Student: The target is a TFIIB-type zinc ribbon-containing protein from the Bacteroidota/Chlorobiota group.

Target sequence: MNECKTERNDPYTNNKGTMKRFKDKGELLSHFYDYRIVACPKCSKPVDLQDLKVTCIHCGFNKEFKPVDSWYSLHPITVEIEDFLKISCCGHTLWAMNLEHLDFLERYVESDLRERAPNINKSLASRLPKWIKSKKNRSEILKGISRLRLRLNENNYKSKNTPS

Starting minibinder: MGGNKIILFPGPGGDEVPIKVITPEKDLEIHREIARRIAEKVFEERPKVETVNVYVISEDASKAREYYFDRDNLEEEVQ

The predicted pose of the binder on its target:
Amino acid sequence: MNECKTERNDPYTNNKGTMKRFKDKGELLSHFYDYRIVACPKCSKPVDLQDLKVTCIHCGFNKEFKPVDSWYSLHPITVEIEDFLKISCCGHTLWAMNLEHLDFLERYVESDLRERAPNINKSLASRLPKWIKSKKNRSEILKGISRLRLRLNENNYKSKNTPS
Amino acid sequence: MGGNKIILFPGPGGDEVPIKVITPEKDLEIHREIARRIAEKVFEERPKVETVNVYVISEDASKAREYYFDRDNLEEEVQ
């Protein structure tokens, strides 16, 4: 933990010390598509991929990605840029697209009570892998989330998409 | 199925691949088939992938649906 500890979490929003509820409001993975936190292909520091563009504030790398214009021309799928928010966890890969997705996972995992609204069977929460849903893995997953947040802070990540 | 624009989001390099498709098609059954065929190709090409999430949206945004596929499972739709 470094001396530049920042606004990672308000103690009141850290969700410790009380029984915690997660209410499934039907969020889908696509609700978190506004931007992705990726590793800069040149310097590996965390930057936003948004609107198919990366502009790295750390090293000046700049790239605009072009979509594939037909699914039948989809060659072996190549991931040319890596998500930054990923870590080995519980024998799996714990990953998130961005801060909002990471917050969603944290709220789910730390909750004591996980409520489903009726008729929300295919939400992101309902489809989480069993290893994430398993309460025996809670501590290790929360440590993984904490480490991902620390990695962002240690690498001077600056979000352009912080919610107001 | 020609004319679709496939946007591959960077994946975690692990077990799930999120994909966005913009298509001139407006028929939801065609969207489901597009999503299924993409998922099948991902599973074929990437042995480590366990799930594929395909978000299909028409060009005018009038139809949009998210499709989930497990490697060993039938297609599921989100309403």

Tutor: Every structure here, and every gain, loss or lack of change, is a computational estimate rather than a measurement.

Student: What do Lys5Ile and Glu16Asp do to the binder?

Tutor: They are predicted to be neutral, so the starting design remains the baseline. In the first strand, Ile5 rests against target Trp71 and takes over binder Ile6's backbone hydrogen bond to target Val68, which Lys5 only grazed. In the second strand, the shorter Asp16 loses Glu16's contact with target Trp95. Gains and losses may cancel.

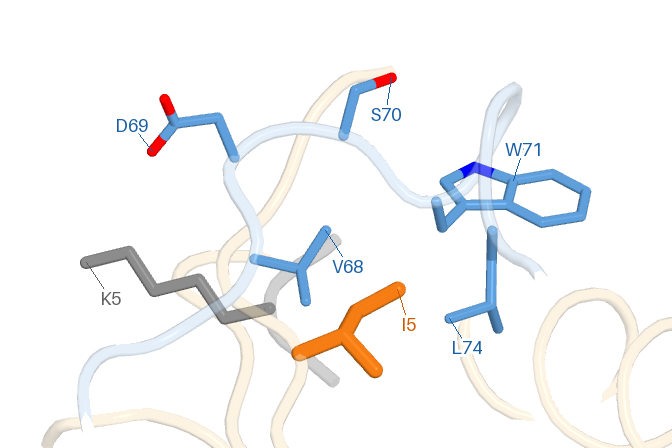
Lys5Ile near target Val68 and Trp71, with the old side chain gray, the new one orange and target residues blue. Only one of the repeated predictions is pictured each time, with dashes for its possible hydrogen bonds; the description keeps to bonds found in a majority of the models.

Student: And Pro12Ala with Glu16Tyr?

Tutor: Predicted binding is about the same, and the baseline stays. Both positions still touch target Trp95, while the loop's Ala12 adds target Lys86 and Tyr16 adds target Leu29. Possibly offsetting this, binder Pro10 leaves target Val38 and Leu49.

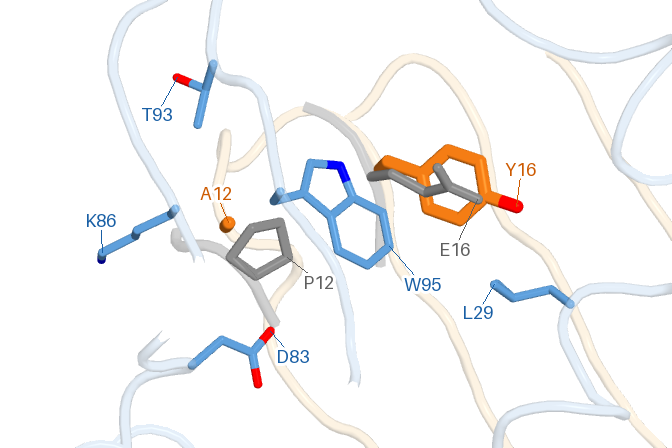
Pro12Ala and Glu16Tyr with target Leu29, Lys86 and Trp95.

Student: What about Glu66Lys and Glu76Lys?

Tutor: This variant is expected to be a much weaker binder and is dropped. It has no reliable pose, so any explanation is tentative. Glu66, in the fourth strand, accepts hydrogen bonds from the backbone of target Leu29 and Ser30, which lysine cannot do. Glu76, in a loop, has no consistent contact to lose, making position 66 the likelier cause.

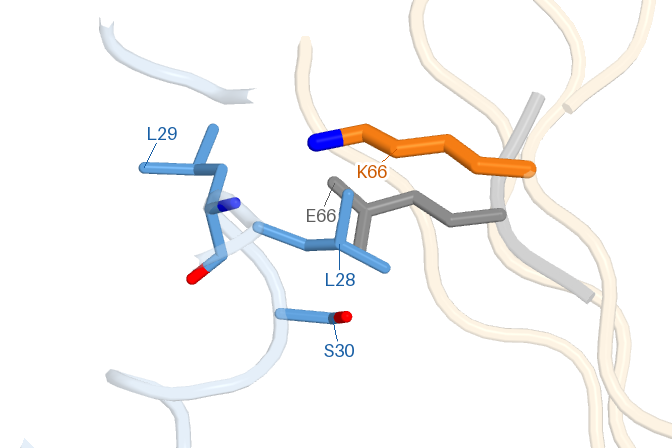
Glu66Lys beside target Leu28, Leu29 and Ser30.

Student: How do Glu16Arg and Pro18Val fare?

Tutor: The modelled interface deteriorates, so neither is kept. These second-strand positions retain their partners, target Trp95 and Tyr33 respectively. The cost may lie next door, where binder Phe9 leaves target Tyr33 and binder Pro10 loses its backbone hydrogen bond to target Arg36.

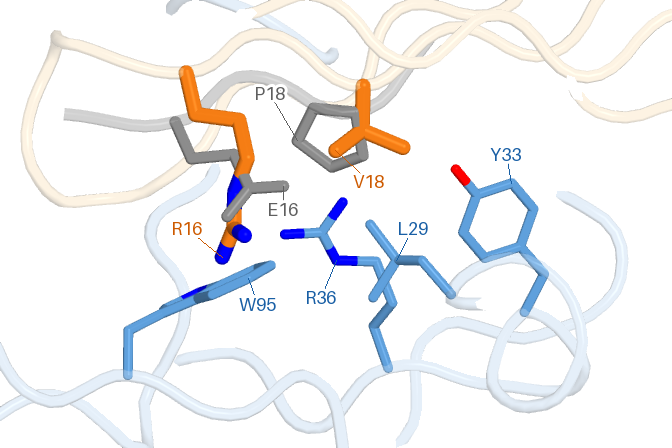
Glu16Arg and Pro18Val with target Tyr33 and Trp95.

Student: Does the step with Arg46Ala and Tyr68Phe matter?

Tutor: It is predicted to be neutral and is not adopted. Arg46, in a loop, only brushes the target, and Ala46 makes no lasting contact. In the fourth strand, Phe68 lies against target Arg127 as tyrosine does, suggesting that the hydroxyl is dispensable.

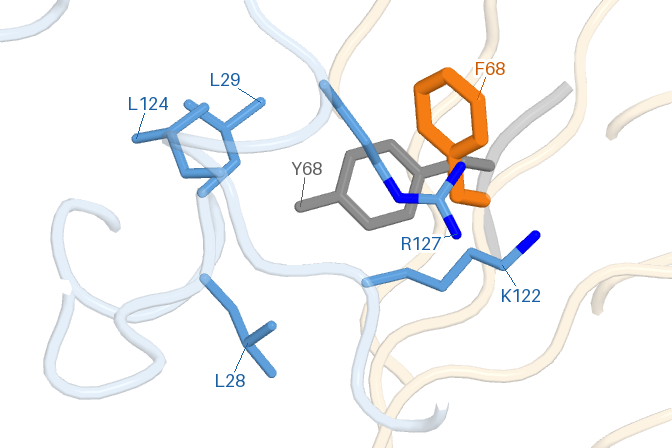
Tyr68Phe near target Arg127.

Student: What happens with Glu66Asn and Val78Phe?

Tutor: They are predicted to diminish binding, and the baseline holds. Asn66 keeps target Leu28 and a hydrogen bond to target Ser30, but loses the bonds to the target backbone. A shorter, uncharged side chain plausibly serves those NH groups less well. Loop residue 78 hardly reaches target Lys122 before or after, though its role isn't isolated.

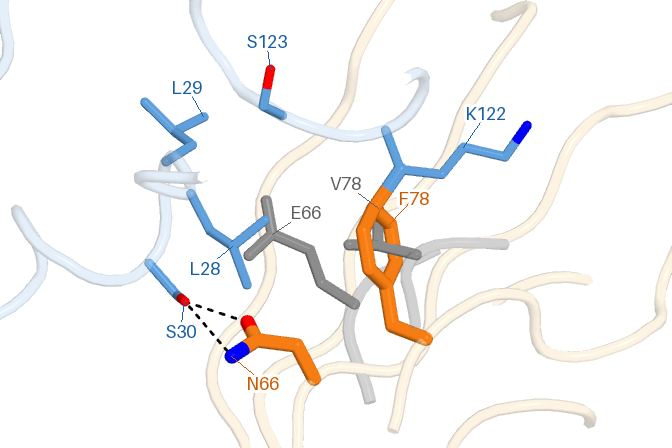
Glu66Asn and Val78Phe with target Leu29, Ser30 and Lys122.

Student: And Asn4Lys with Ile19Trp?

Tutor: The pair is predicted to be deleterious and is discarded, with no dependable pose to inspect. Asn4, in the opening loop, only skims target residues 68 to 71, and second-strand Ile19 skims target Tyr33. Such light contacts don't explain the decline.

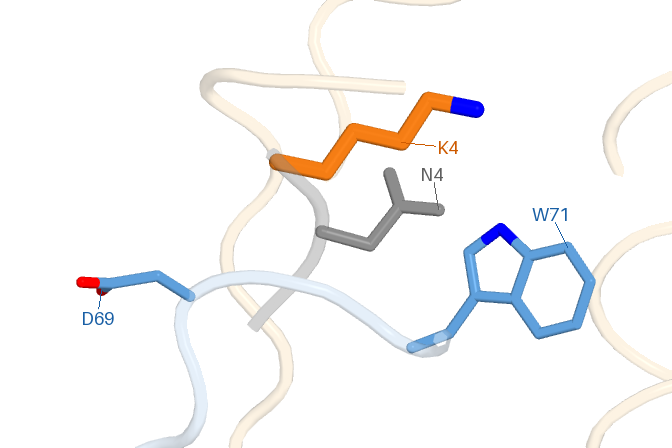
Asn4Lys near target Asp69 and Trp71.

Student: What comes of Lys5Arg and Phe69Asn?

Tutor: The modelled interface is about as good as before, so we keep the baseline. Arg5 reaches target Pro67, and binder Glu76 gains a salt bridge to target Lys122, without evident benefit. Binder position 69, in the fourth strand, stays clear of the target.

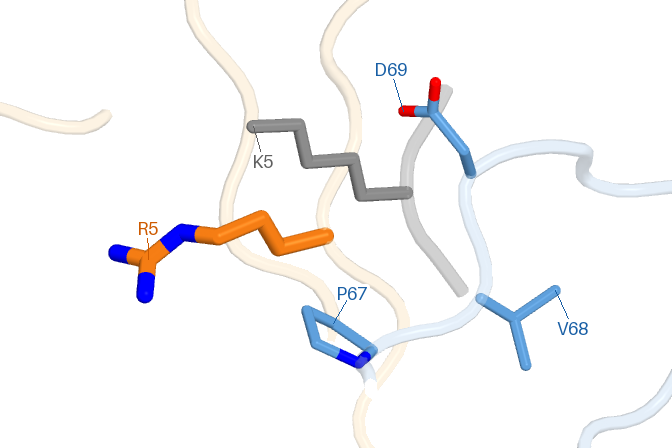
Lys5Arg beside target Pro67 and Val68.

Student: What about Met1Leu and Pro10Leu?

Tutor: They are predicted to boost binding and become the baseline. Leu1 touches target Trp71 as methionine did. In the first strand, Leu10 gives up proline's contacts with target Arg36, Val38, Leu49 and Ile81 for target Thr78. Replacing proline frees a backbone NH, which may suit strand pairing. Binder Glu77 also reaches target Arg127, and binder Gln79 hydrogen-bonds to target Lys122's backbone. Neither edit can be credited alone.

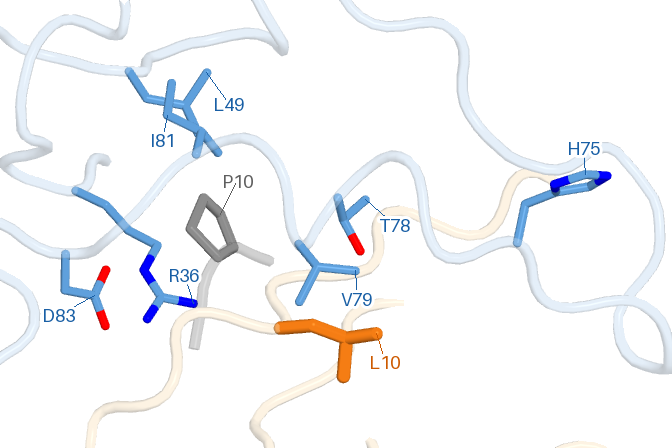
Pro10Leu among target Arg36, Leu49, Thr78 and Ile81.

Student: How about Ile34Ser and Arg37Lys, in the helix?

Tutor: The result is expected to be a weaker binder, so both are set aside. Both original residues lean on target Trp71. Ser34 still does, but offers little nonpolar surface, while Lys37 leaves the ring and just grazes target Tyr72. Poorer cover for the tryptophan is a plausible cause.

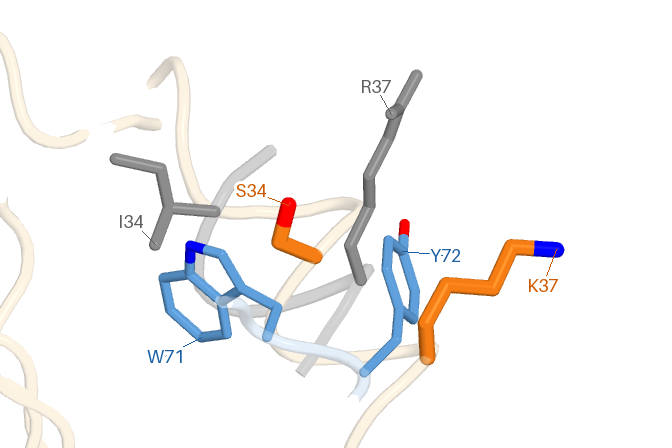
Ile34Ser and Arg37Lys by target Trp71 and Tyr72.

Student: And Lys41Arg with Tyr55Lys?

Tutor: These edits are predicted to be deleterious, leaving the baseline in place. On the helix, Arg41 keeps lysine's contact with target Leu74. In the third strand, Lys55 gains a hydrogen bond to target Ser30 but loses tyrosine's packing against target Tyr33. That aromatic contact may matter, as may binder Glu77's lost salt bridge to target Arg127.

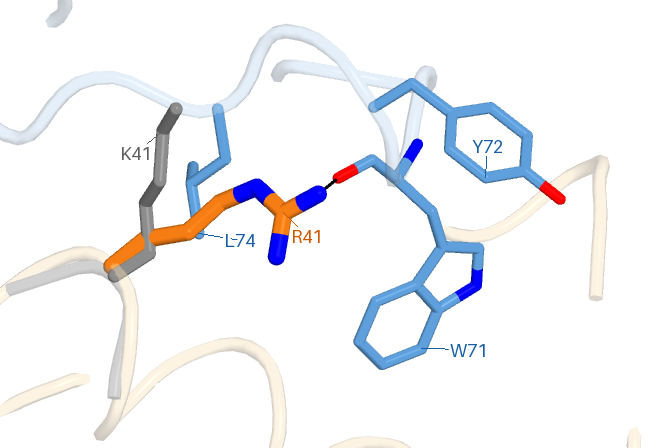
Lys41Arg near target Trp71, Tyr72 and Leu74.

Student: What do Pro18Asn and Ile38Leu do?

Tutor: The modelled interface improves greatly, making this the baseline. Asn18 trades target Tyr33 and Met97 for target Leu29. On the helix, Leu38 keeps target Trp71 and adds target Leu74. The pose shifts, bringing binder Ile6 onto target Leu74 and binder Ile7 onto target Pro67 and Ile77. Better hydrophobic seating of the first strand may explain the gain, though the edits' shares are unknown.

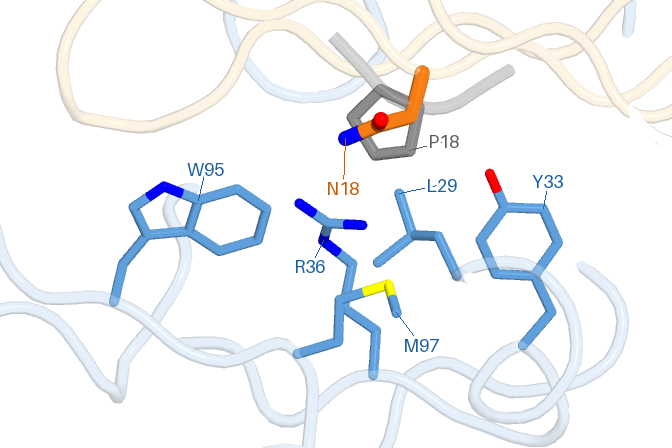
Pro18Asn with target Leu29, Tyr33 and Met97.

Student: What about Ile6Asn and Glu66Phe?

Tutor: They are predicted to diminish binding sharply and are not kept. Asn6 preserves the backbone hydrogen bond to target Val68 but loses the packing against it and target Leu74. Phe66 touches target residues 28 to 30, yet forfeits glutamate's hydrogen bonds and its salt bridge with target Arg127. Either mismatch could be costly: a polar group on a greasy patch, or a ring facing hydrogen-bond donors.

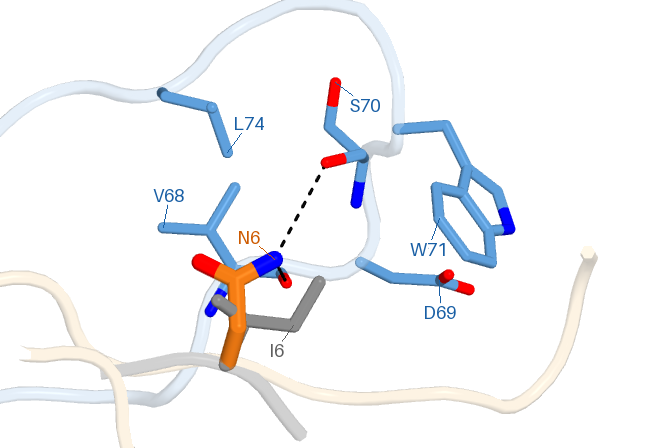
Ile6Asn near target Val68, Trp71 and Leu74.

Student: And Glu66Lys with Glu76Met?

Tutor: Expect a far weaker binder from the model, which finds no trustworthy pose; the baseline stands. The edits remove the acids that pair with target Arg127 and Lys122 respectively, and Lys66 would bring positive charge near that arginine. Every replacement of Glu66 has accompanied a predicted decline, though always alongside another edit.

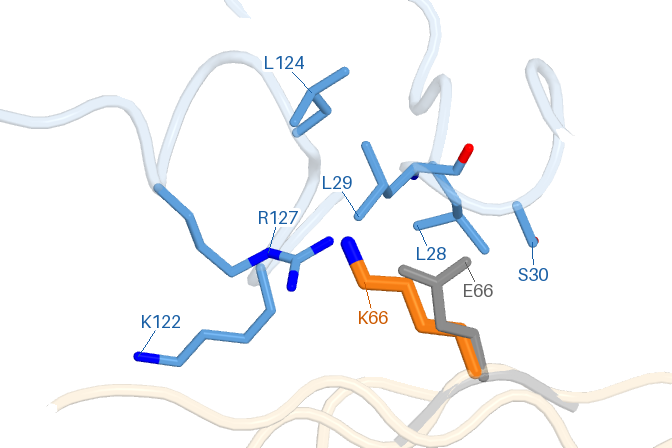
Glu66Lys laid onto the earlier design's pose, with target Leu29, Ser30 and Arg127.

Student: How do Asn4Gln and Gly11Ala fare?

Tutor: They are predicted to be beneficial, and both join the baseline. Gln4, like asparagine, only brushes the target. In the loop after the first strand, Ala11 sets a methyl against target Trp95, where glycine had no steady contact. Binder Ile6 also gains target Trp71, and binder Leu8 gains target Leu74. This added nonpolar packing probably helps.

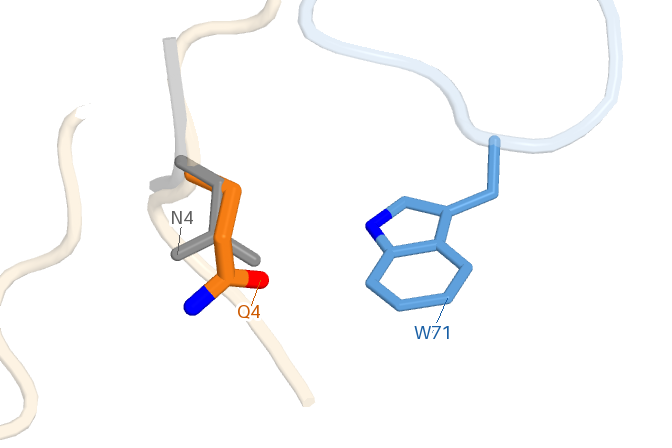
Asn4Gln near target Trp71.

Student: What happens with Leu10Tyr and Glu16Ile?

Tutor: The modelled interface deteriorates, so the baseline is unchanged. Tyr10 keeps leucine's contact with target Pro76 and backbone hydrogen bond to target Thr78. Ile16 loses target Trp95, while binder Phe9 leaves target Leu49 and binder Asn18 leaves target Leu29. Asp16 lost Trp95 in a neutral step, so that loss alone is an incomplete explanation.

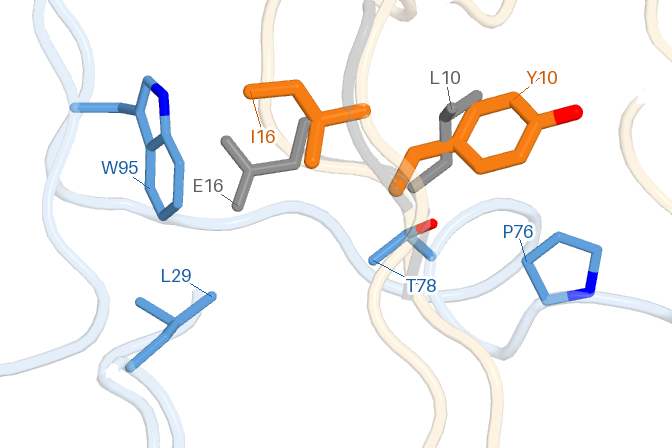
Leu10Tyr and Glu16Ile with target Pro76, Thr78 and Trp95.

Student: And Ile6Asp with Pro12Tyr?

Tutor: They are predicted to be strongly deleterious and are rejected. The pose shifts: Asp6 abandons target Val68, Trp71 and Leu74 for target Pro67, and binder Ile7 takes over the backbone bond to target Val68. Tyr12 loses proline's seat on target Asp83, Lys86 and Trp95. A charge on the hydrophobic patch and a bulky ring in the loop may both dislodge the strand.

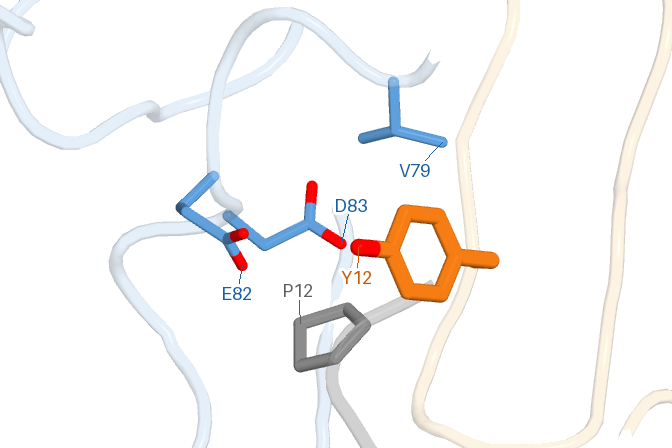
Pro12Tyr near target Val79, Glu82 and Asp83, with the old binder laid onto the new pose.

Student: Which design comes out best?

Tutor: The one carrying Met1Leu, Asn4Gln, Pro10Leu, Gly11Ala, Pro18Asn and Ile38Leu. It is expected to be a much stronger binder than the start, and its interface is confidently modelled.

Final sequence: LGGQKIILFLAPGGDEVNIKVITPEKDLEIHREIARRLAEKVFEERPKVETVNVYVISEDASKAREYYFDRDNLEEEVQ

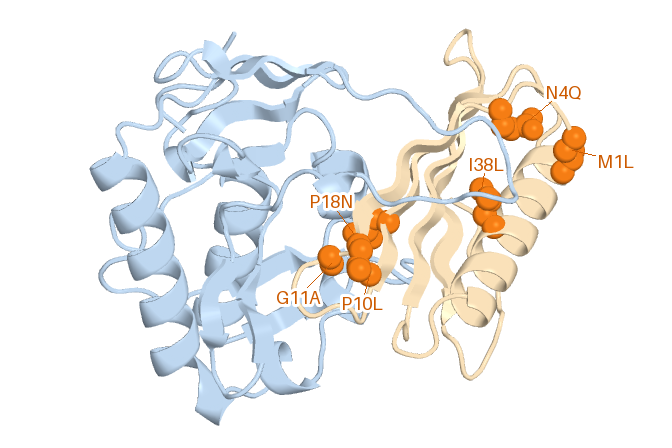
The final complex, with the target pale blue, the binder pale orange and side chains that differ from the start as orange spheres.

Student: So what does this target want from a binder?

Tutor: The predictions favor a hydrophobic first strand, Ile6 through Leu10, with backbone hydrogen bonds to target Val68, Ile77 and Thr78. Its side chains cover target Leu49, Leu52, Pro67, Leu74 and Pro76. Compact Ala11 and Pro12 suit target Trp95. On the binder's helix, nonpolar Ile34 and Leu38 and long-chained Arg37 and Lys41 surround target Trp71.

They also favor glutamate at binder position 66, meeting the backbone of target Leu29 and Ser30 and the charge of target Arg127. Aromatic rings at binder positions 55 and 68 suit target Tyr33 and Arg127 respectively.

Since edits come in pairs, the warnings are inferences: avoid replacing binder Glu66, putting polar residues at binder positions 6 or 34, adding bulk at 12, or removing the ring at 55.